Mutating a minibinder against a bacterial MaoC-like protein

A loop tryptophan is the most distinctive residue of this site on a bacterial MaoC-like domain-containing protein. The site also takes in helical surface and a stretch of strand. Every effect on binding described here is a computational judgment of a predicted interface, so neither the structures nor the outcomes are measured.

Target sequence: MIIANRNLEAGQELPPVRKEISFEDMRLFSMWSNLNIHTDWESAKKAGLPAPIAQGLMSHAYLSEMLTQFFGKNWLQGGTLTVKFIGYTLPGDVITARGIVREKVAEGSATRFNCDVWCESLSGEKTVVGSASALVN

Starting binder, 63 residues: SVDMNFTKKELKDMRKDLKKLQKEADSGGITVPPDKKDSKSMQMLKKVIMDGRLLELAKMMAQ

Folding the sequences together gives this model.
């Protein structure tokens, strides 16, 4: 697995993280309160959805796992992740978190890595897009 | 990584904040890390999210 260091170049792909979305986990994220479009088939059906849809924070967690694996302790200390949720994820979907180093910028004695990140389905359709930043010493 | 040894009160407070974040995410997107203006529970929650351990936290909240 490739790990971030100051010598990596722009264009480096981050090692991906691949997850299958289970309905059990979807319900976990929302079981504290109510039946809704994330936790209940009837609620989703009434809302015109083909199935319950996963909470966006589930896909965010996969991006965060990828970034933690790549940046290590530098991620928690100085990382920033900004995302936009642009597609629905259904029970049984397989989602892959991916990223690429867009640029690196000197910042004092450290190097700032700016990454484009996204989640995609097996069909290649993006469900989450965003950017990440971390400082590597 | 984040220390996951939370009290029952901390878990309860983070559960409320998680519902707030989920509504915010439903409206278009979110940004981590924590903001200085965030409550202590929101800051703890955002650190767990940033570390990619949100599912683990959700399991703790379900107990």
């Amino acid at each position: 697995m490739i790990i971030a260091n100051r010598n990596l170049e722009a264009g480096q792909e981050l090692p991906p993280v691949r997850k299958e979305i289970s309905f059990e986990d979807m319900r976990l994220f929302s079981m504290w309160s109510n039946l809704n479009i994330h936790t209940d088939w009837e609620s989703a059906k009434k809302a015109g959805l083909p199935a319950p849809i996963a909470q966006g924070l589930m896909s965010h967690a996969y991006l965060s796992e990828m970034l933690t694996q790549f940046f290590g302790k530098n991620w928690l200390q100085g990382g920033t992740l900004t995302v936009k949720f642009i597609g629905y994820t259904l029970p049984g979907d397989v989602i892959t978190a991916r990223g690429i180093v867009r640029e690196k910028v000197a910042e004092g004695s450290a190097t700032r890595f700016n990454c484009d990140v996204w989640c995609e389905s097996l069909s290649g359709e993006k469900t989450v897009v965003g950017s990440a930043s971390a400082l590597v010493n | 990584s984040v220390d996951m040894n939370f009290t029952k009160k901390e878990l309860k407070d983070m559960r409320k904040d998680l519902k707030k974040l989920q509504k915010e995410a439903d409206s278009g997107g979110i940004t981590v890390p924590p903001d200085k203006k965030d409550s202590k529970s929101m800051q703890m929650l955002k650190k767990v999210i940033m570390d990619g351990r949100l599912l683990e936290l959700a399991k703790m909240m379900a107990q």

In the starting model, the binder's first helix lies against target W32, Q55, L57 and F85, and its short strand pairs with target L81 and V83. Its second helix meets target H60, S64, W75 and L76, while the third covers target D25, L28, F29 and W32. All mutations are in the binder, and each step is compared with the parent sequence, meaning the best design so far.

Q: What does A25G/A58L do to the starting design?

A: It ranks about the same, and neither mutation is kept. In the first helix, glycine gives up most of the contact that A25 has with target F85. In the third, position 58 moves from target W32 to L28 and F29. A loss and a gain may be cancelling, though this step alone cannot show that.

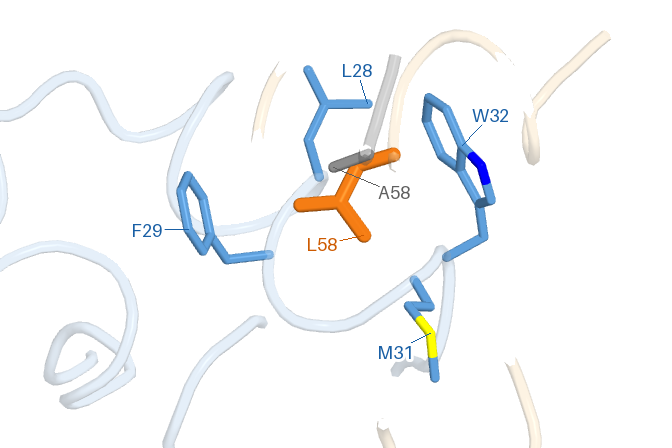
A58L is shown beside target L28, F29, M31 and W32, with the old side chain gray, the new one orange and target residues blue. The close-ups each come from a single predicted structure, whose polar contacts are dashed; the text follows the consensus of the predictions, so the two can differ.

Q: How does L21F/V32Y fare?

A: The pair is predicted to weaken binding. In the parent sequence, first-helix L21 only grazes target L57, while strand residue V32 rests on target H60 and pairs its backbone with target L81. The mutant cannot be placed reliably, so its contacts offer no explanation. Crowding by either new ring is one possibility.

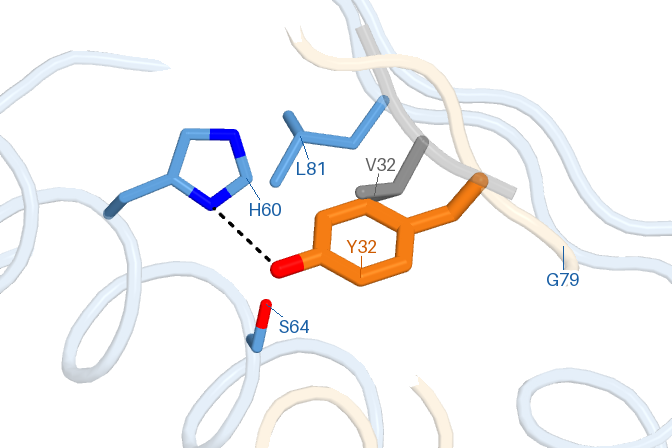
V32Y is shown with target H60, S64, G79 and L81.

Q: What happens with Q22H/L54K?

A: This design ranks far worse. Binder Q22, in the first helix, normally hydrogen-bonds to the backbone of target F29 and touches Q55 and L57. Binder L54, in the third, sits against target F29 and L57. The mutant's pose is uncertain. Putting a charge on that hydrophobic patch could be costly, but the step does not separate the mutations.

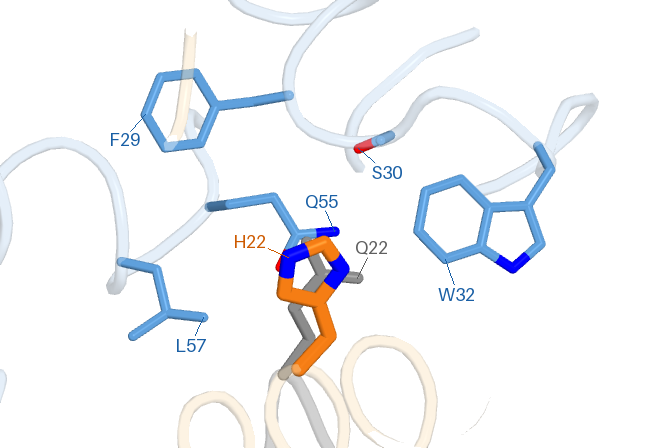
Q22H appears among target F29, S30, W32, Q55 and L57.

Q: What does A58L do on its own?

A: It ranks better and joins the parent sequence. Alanine touches target W32, whereas leucine reaches target L28 and F29, plausibly burying more hydrophobic surface. Binder Q22 also picks up target W32 and binder M61 picks up target M31, although binder I30 leaves target L57. The comparison suggests that A25G offsets this benefit in the first step.

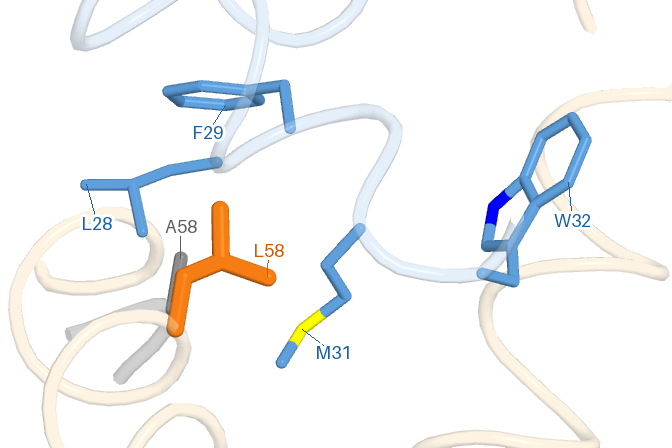
A58L is drawn next to target L28, F29, M31 and W32.

Q: How does Q22V compare with the parent sequence?

A: Predicted binding is essentially unchanged, so glutamine stays. Valine still touches target W32 and Q55, but loses target L57 and cannot hydrogen-bond to the F29 backbone. A new hydrogen bond from binder D26 to target Q55 may compensate.

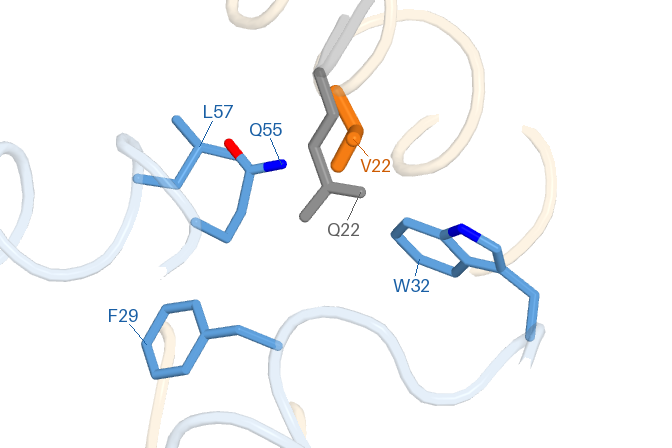
Q22V is shown with target F29, W32, Q55 and L57.

Q: What is the effect of G29M/L54Y?

A: The design ranks lower. In the strand, G29 skims target V83, K84 and F85, while methionine leans on target T82. Tyrosine at 54 meets the same target residues as leucine, F29 and L57. Binder L21 and I30 gain contact with target L57, and binder V32 with target H60. These gains do not explain the decline, and neither mutation can be singled out.

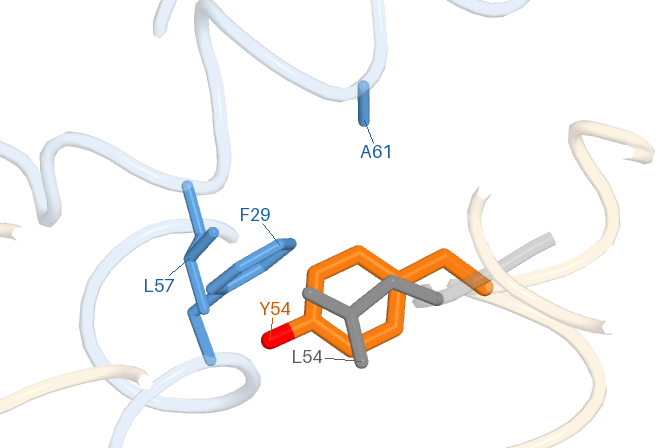
L54Y appears beside target F29, L57 and A61.

Q: What follows from M50R?

A: It is predicted to impair binding. In the second helix, M50 nestles against target W75, L76 and G79. Arginine preserves the backbone hydrogen bond to W75 and the contacts with W75 and L76, but loses G79. Binder T31 also loses its hydrogen bond to target T82. An uncharged side chain probably suits this largely nonpolar spot better.

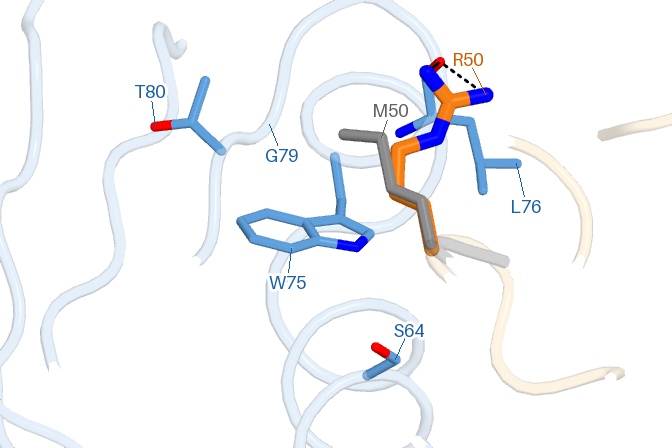
M50R is shown among target S64, W75, L76, G79 and T80.

Q: Where does L58K rank?

A: It ranks below the parent sequence. Lysine keeps target F29, trades L28 for W32, and hydrogen-bonds to target Q55 and the F29 backbone. Meanwhile, binder Q22 loses its own bond to that backbone. The new polar contacts apparently do not repay the loss of leucine's fit and the cost of partly shielding a charge from water.

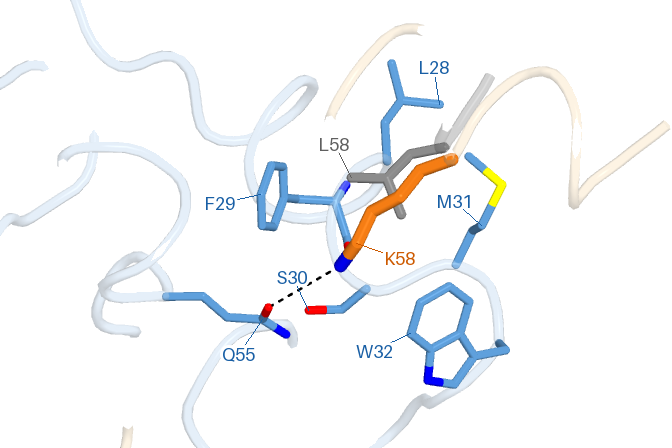
L58K is drawn with target L28, F29, W32 and Q55.

Q: And L58P?

A: Proline is predicted to weaken binding. It touches target L28 and F29 just as leucine does. Elsewhere, some packing is gained, while binder M50 loses target L76. The contacts give no clear cause, but proline lacks a backbone amide hydrogen and may disturb the third helix.

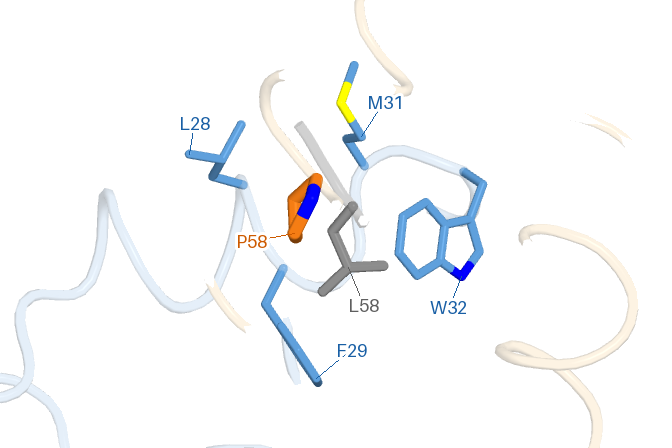
L58P appears with target L28, F29, M31 and W32.

Q: What does Q22Y change?

A: The ranking hardly moves, and the mutation is not kept. Tyrosine retains glutamine's hydrogen bond to the target F29 backbone and its contacts with target W32, Q55 and L57. It also lies against F29, and binder I30 regains target L57. The added contact brings no evident advantage.

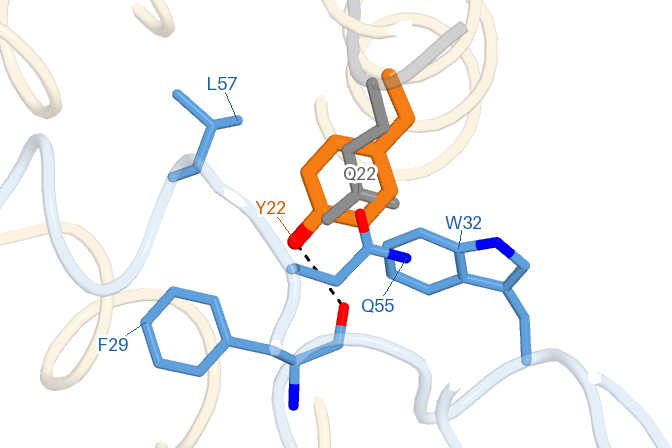
Q22Y is shown beside target F29, W32, Q55 and L57.

Q: How does the design respond to D13E/I30F?

A: The pair is predicted to strengthen binding, and both mutations are carried forward. Position 13, in the first helix, has no consistent target contact before or after. In the strand, phenylalanine keeps isoleucine's contact with target H60 and its backbone pairing with V83, and extends to target L57 and F85. A ring bridging the target's helix and strand is the likelier cause, though neither mutation is tested alone.

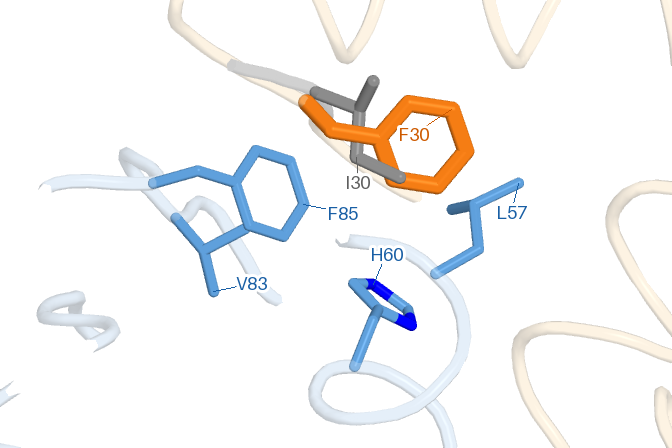
I30F is drawn among target L57, H60, V83 and F85.

Q: What comes of D51W?

A: It ranks worse. In the second helix, aspartate touches target L76, whereas tryptophan lies on target T68. Despite some new packing elsewhere, binder F30 loses both target F85 and its backbone bond to V83, and binder K19 leaves target W32. The bulky ring seems to shift the binder at the strand's expense.

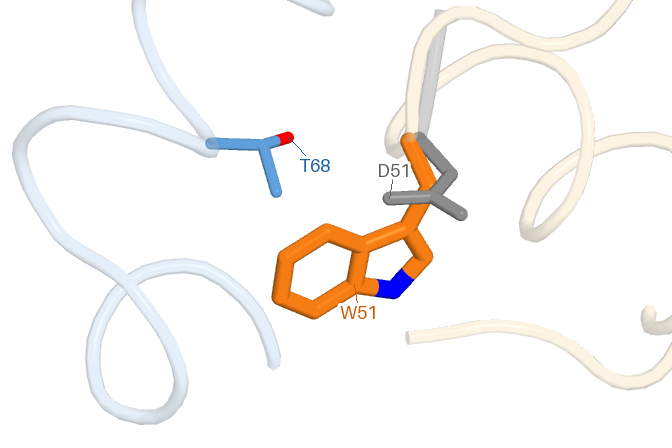
D51W is shown near target T68, with the old binder laid onto the new pose.

Q: What does P33S do?

A: It ranks far higher and enters the parent sequence. In the loop after the binder's strand, serine touches target T80 as proline does. Binder P34 gains target G78 and binder L55 gains target L28, while V32 and M50 lose packing against target L81 and L76 respectively. These modest shifts do not explain so large an effect. A more flexible backbone may let the neighbouring segments settle better.

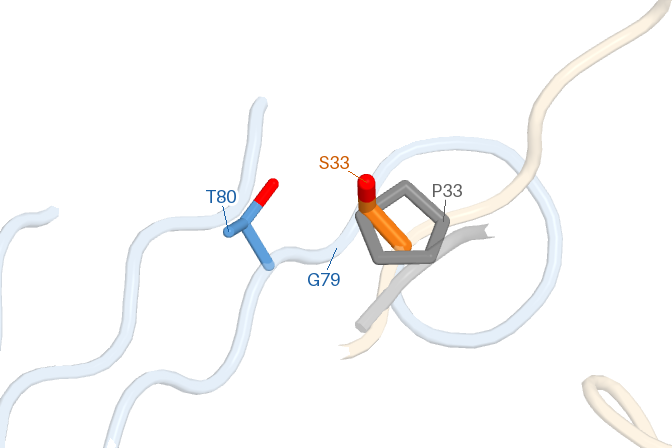
P33S appears next to target G79 and T80.

Q: How does Q22H fare by itself?

A: It ranks about level with the parent sequence, which is retained. Here glutamine hydrogen-bonds to target Q55 and touches L57. Histidine keeps L57, bonds to the target F29 backbone instead, and adds target W32. This tolerance points to L54K as the likely problem in Q22H/L54K, although the parent sequence has since changed.

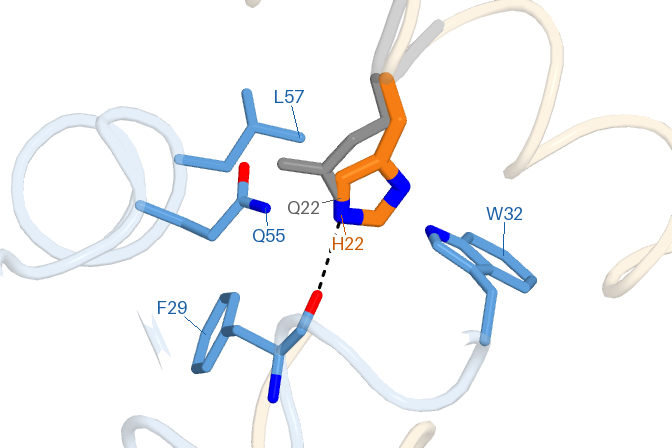
Q22H is drawn with target F29, W32, Q55 and L57.

Q: What is the result of M50H?

A: It is predicted to impair binding severely. Histidine retains methionine's contacts, adds target L76, and hydrogen-bonds to the backbones of target W75 and G79. However, binder V32 loses its backbone pairing with target L81, and binder T31 and S33 lose packing against target T82 and T80. Accommodating the rigid, polar ring may pull the strand out of place.

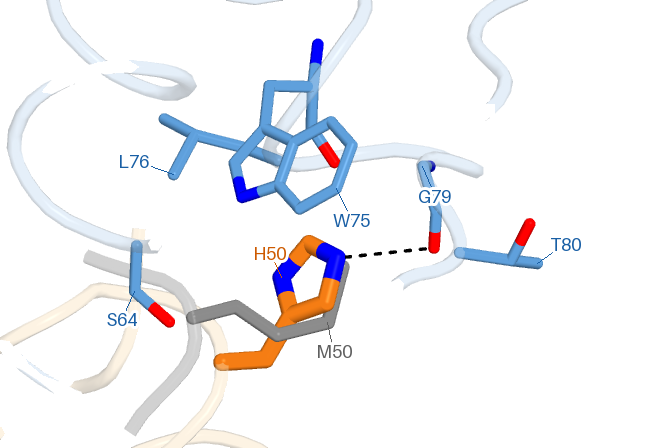
M50H is shown with target S64, W75, L76, G79 and T80.

Q: Where does A25Y/K47Y leave the design?

A: It ranks far lower. Binder A25 fits against target L57 and F85, but tyrosine only brushes that area. Position 47, in the second helix, has marginal contact with target L76 either way. Binder M50 gains contacts, yet binder G28 and V32 lose their backbone bonds to target F85 and L81. Tyrosine may be too large at 25, though a contribution from K47Y cannot be excluded.

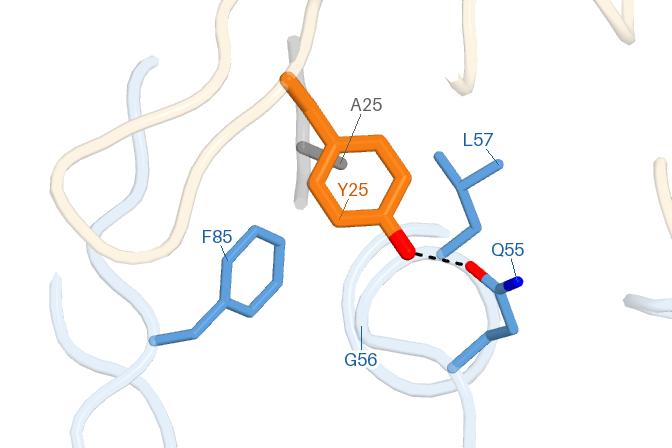
A25Y appears beside target Q55, G56, L57 and F85.

Q: What about T31H?

A: Predicted binding stays about the same, and threonine remains. Histidine at this strand position preserves the hydrogen bond to target T82 but not the packing against it, suggesting that this packing matters little.

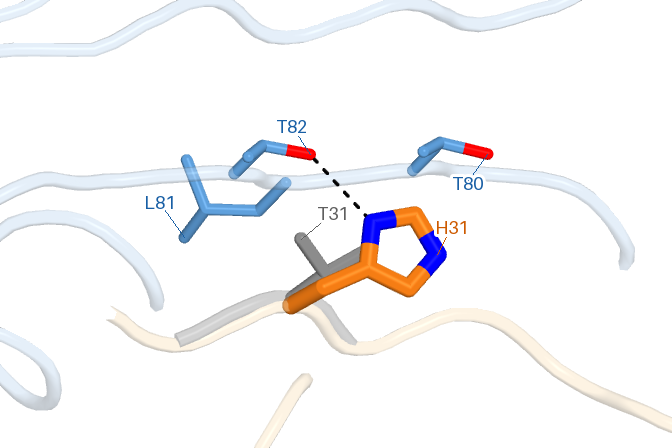
T31H is drawn with target T80, L81 and T82.

The best design overall carries D13E/I30F/P33S/A58L. It ranks far better than the start, and its interface is predicted with confidence.

Final sequence: SVDMNFTKKELKEMRKDLKKLQKEADSGGFTVSPDKKDSKSMQMLKKVIMDGRLLELLKMMAQ

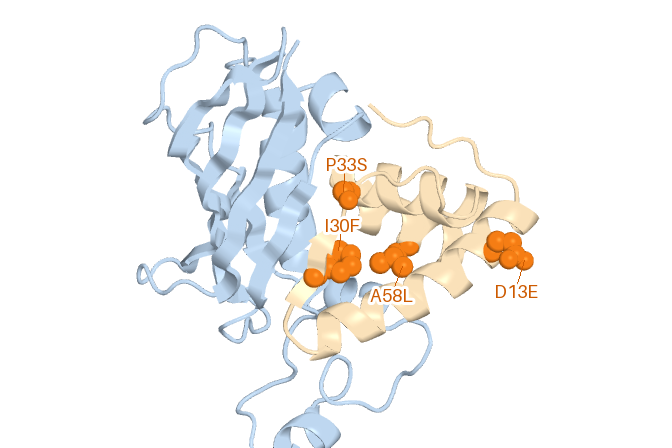
The whole final complex shows the target in pale blue and the binder in pale orange, with side chains that differ from the start as orange spheres.

The predictions favor a binder that pairs with the target's strand and supports that pairing with hydrophobic side chains. The backbones of binder G28, F30 and V32 bond to target F85, V83 and L81, and several lower-ranking designs lose part of this pairing. Serine is strongly preferred to proline at binder position 33. Phenylalanine at 30, tested only alongside D13E, appears to suit target L57, H60 and F85.

In the binder's helices, the predictions favor leucine at 58 against target L28 and F29, and flexible, uncharged methionine at 50 against target W75 and G79. Paired mutations suggest, less firmly, keeping alanine at 25 and leucine at 54. Binder R15, L18 and K19 cover target W32 in the final model, though none is varied. Binder position 22 accepts glutamine, valine, tyrosine or histidine, and 31 accepts threonine or histidine.

The changes to avoid, on these predictions, are lysine or proline at 58, arginine or histidine at 50, tryptophan at 51, and probably lysine at 54 and tyrosine at 25. Extra local contacts appear to be a poor trade when they cost the binder part of its strand pairing.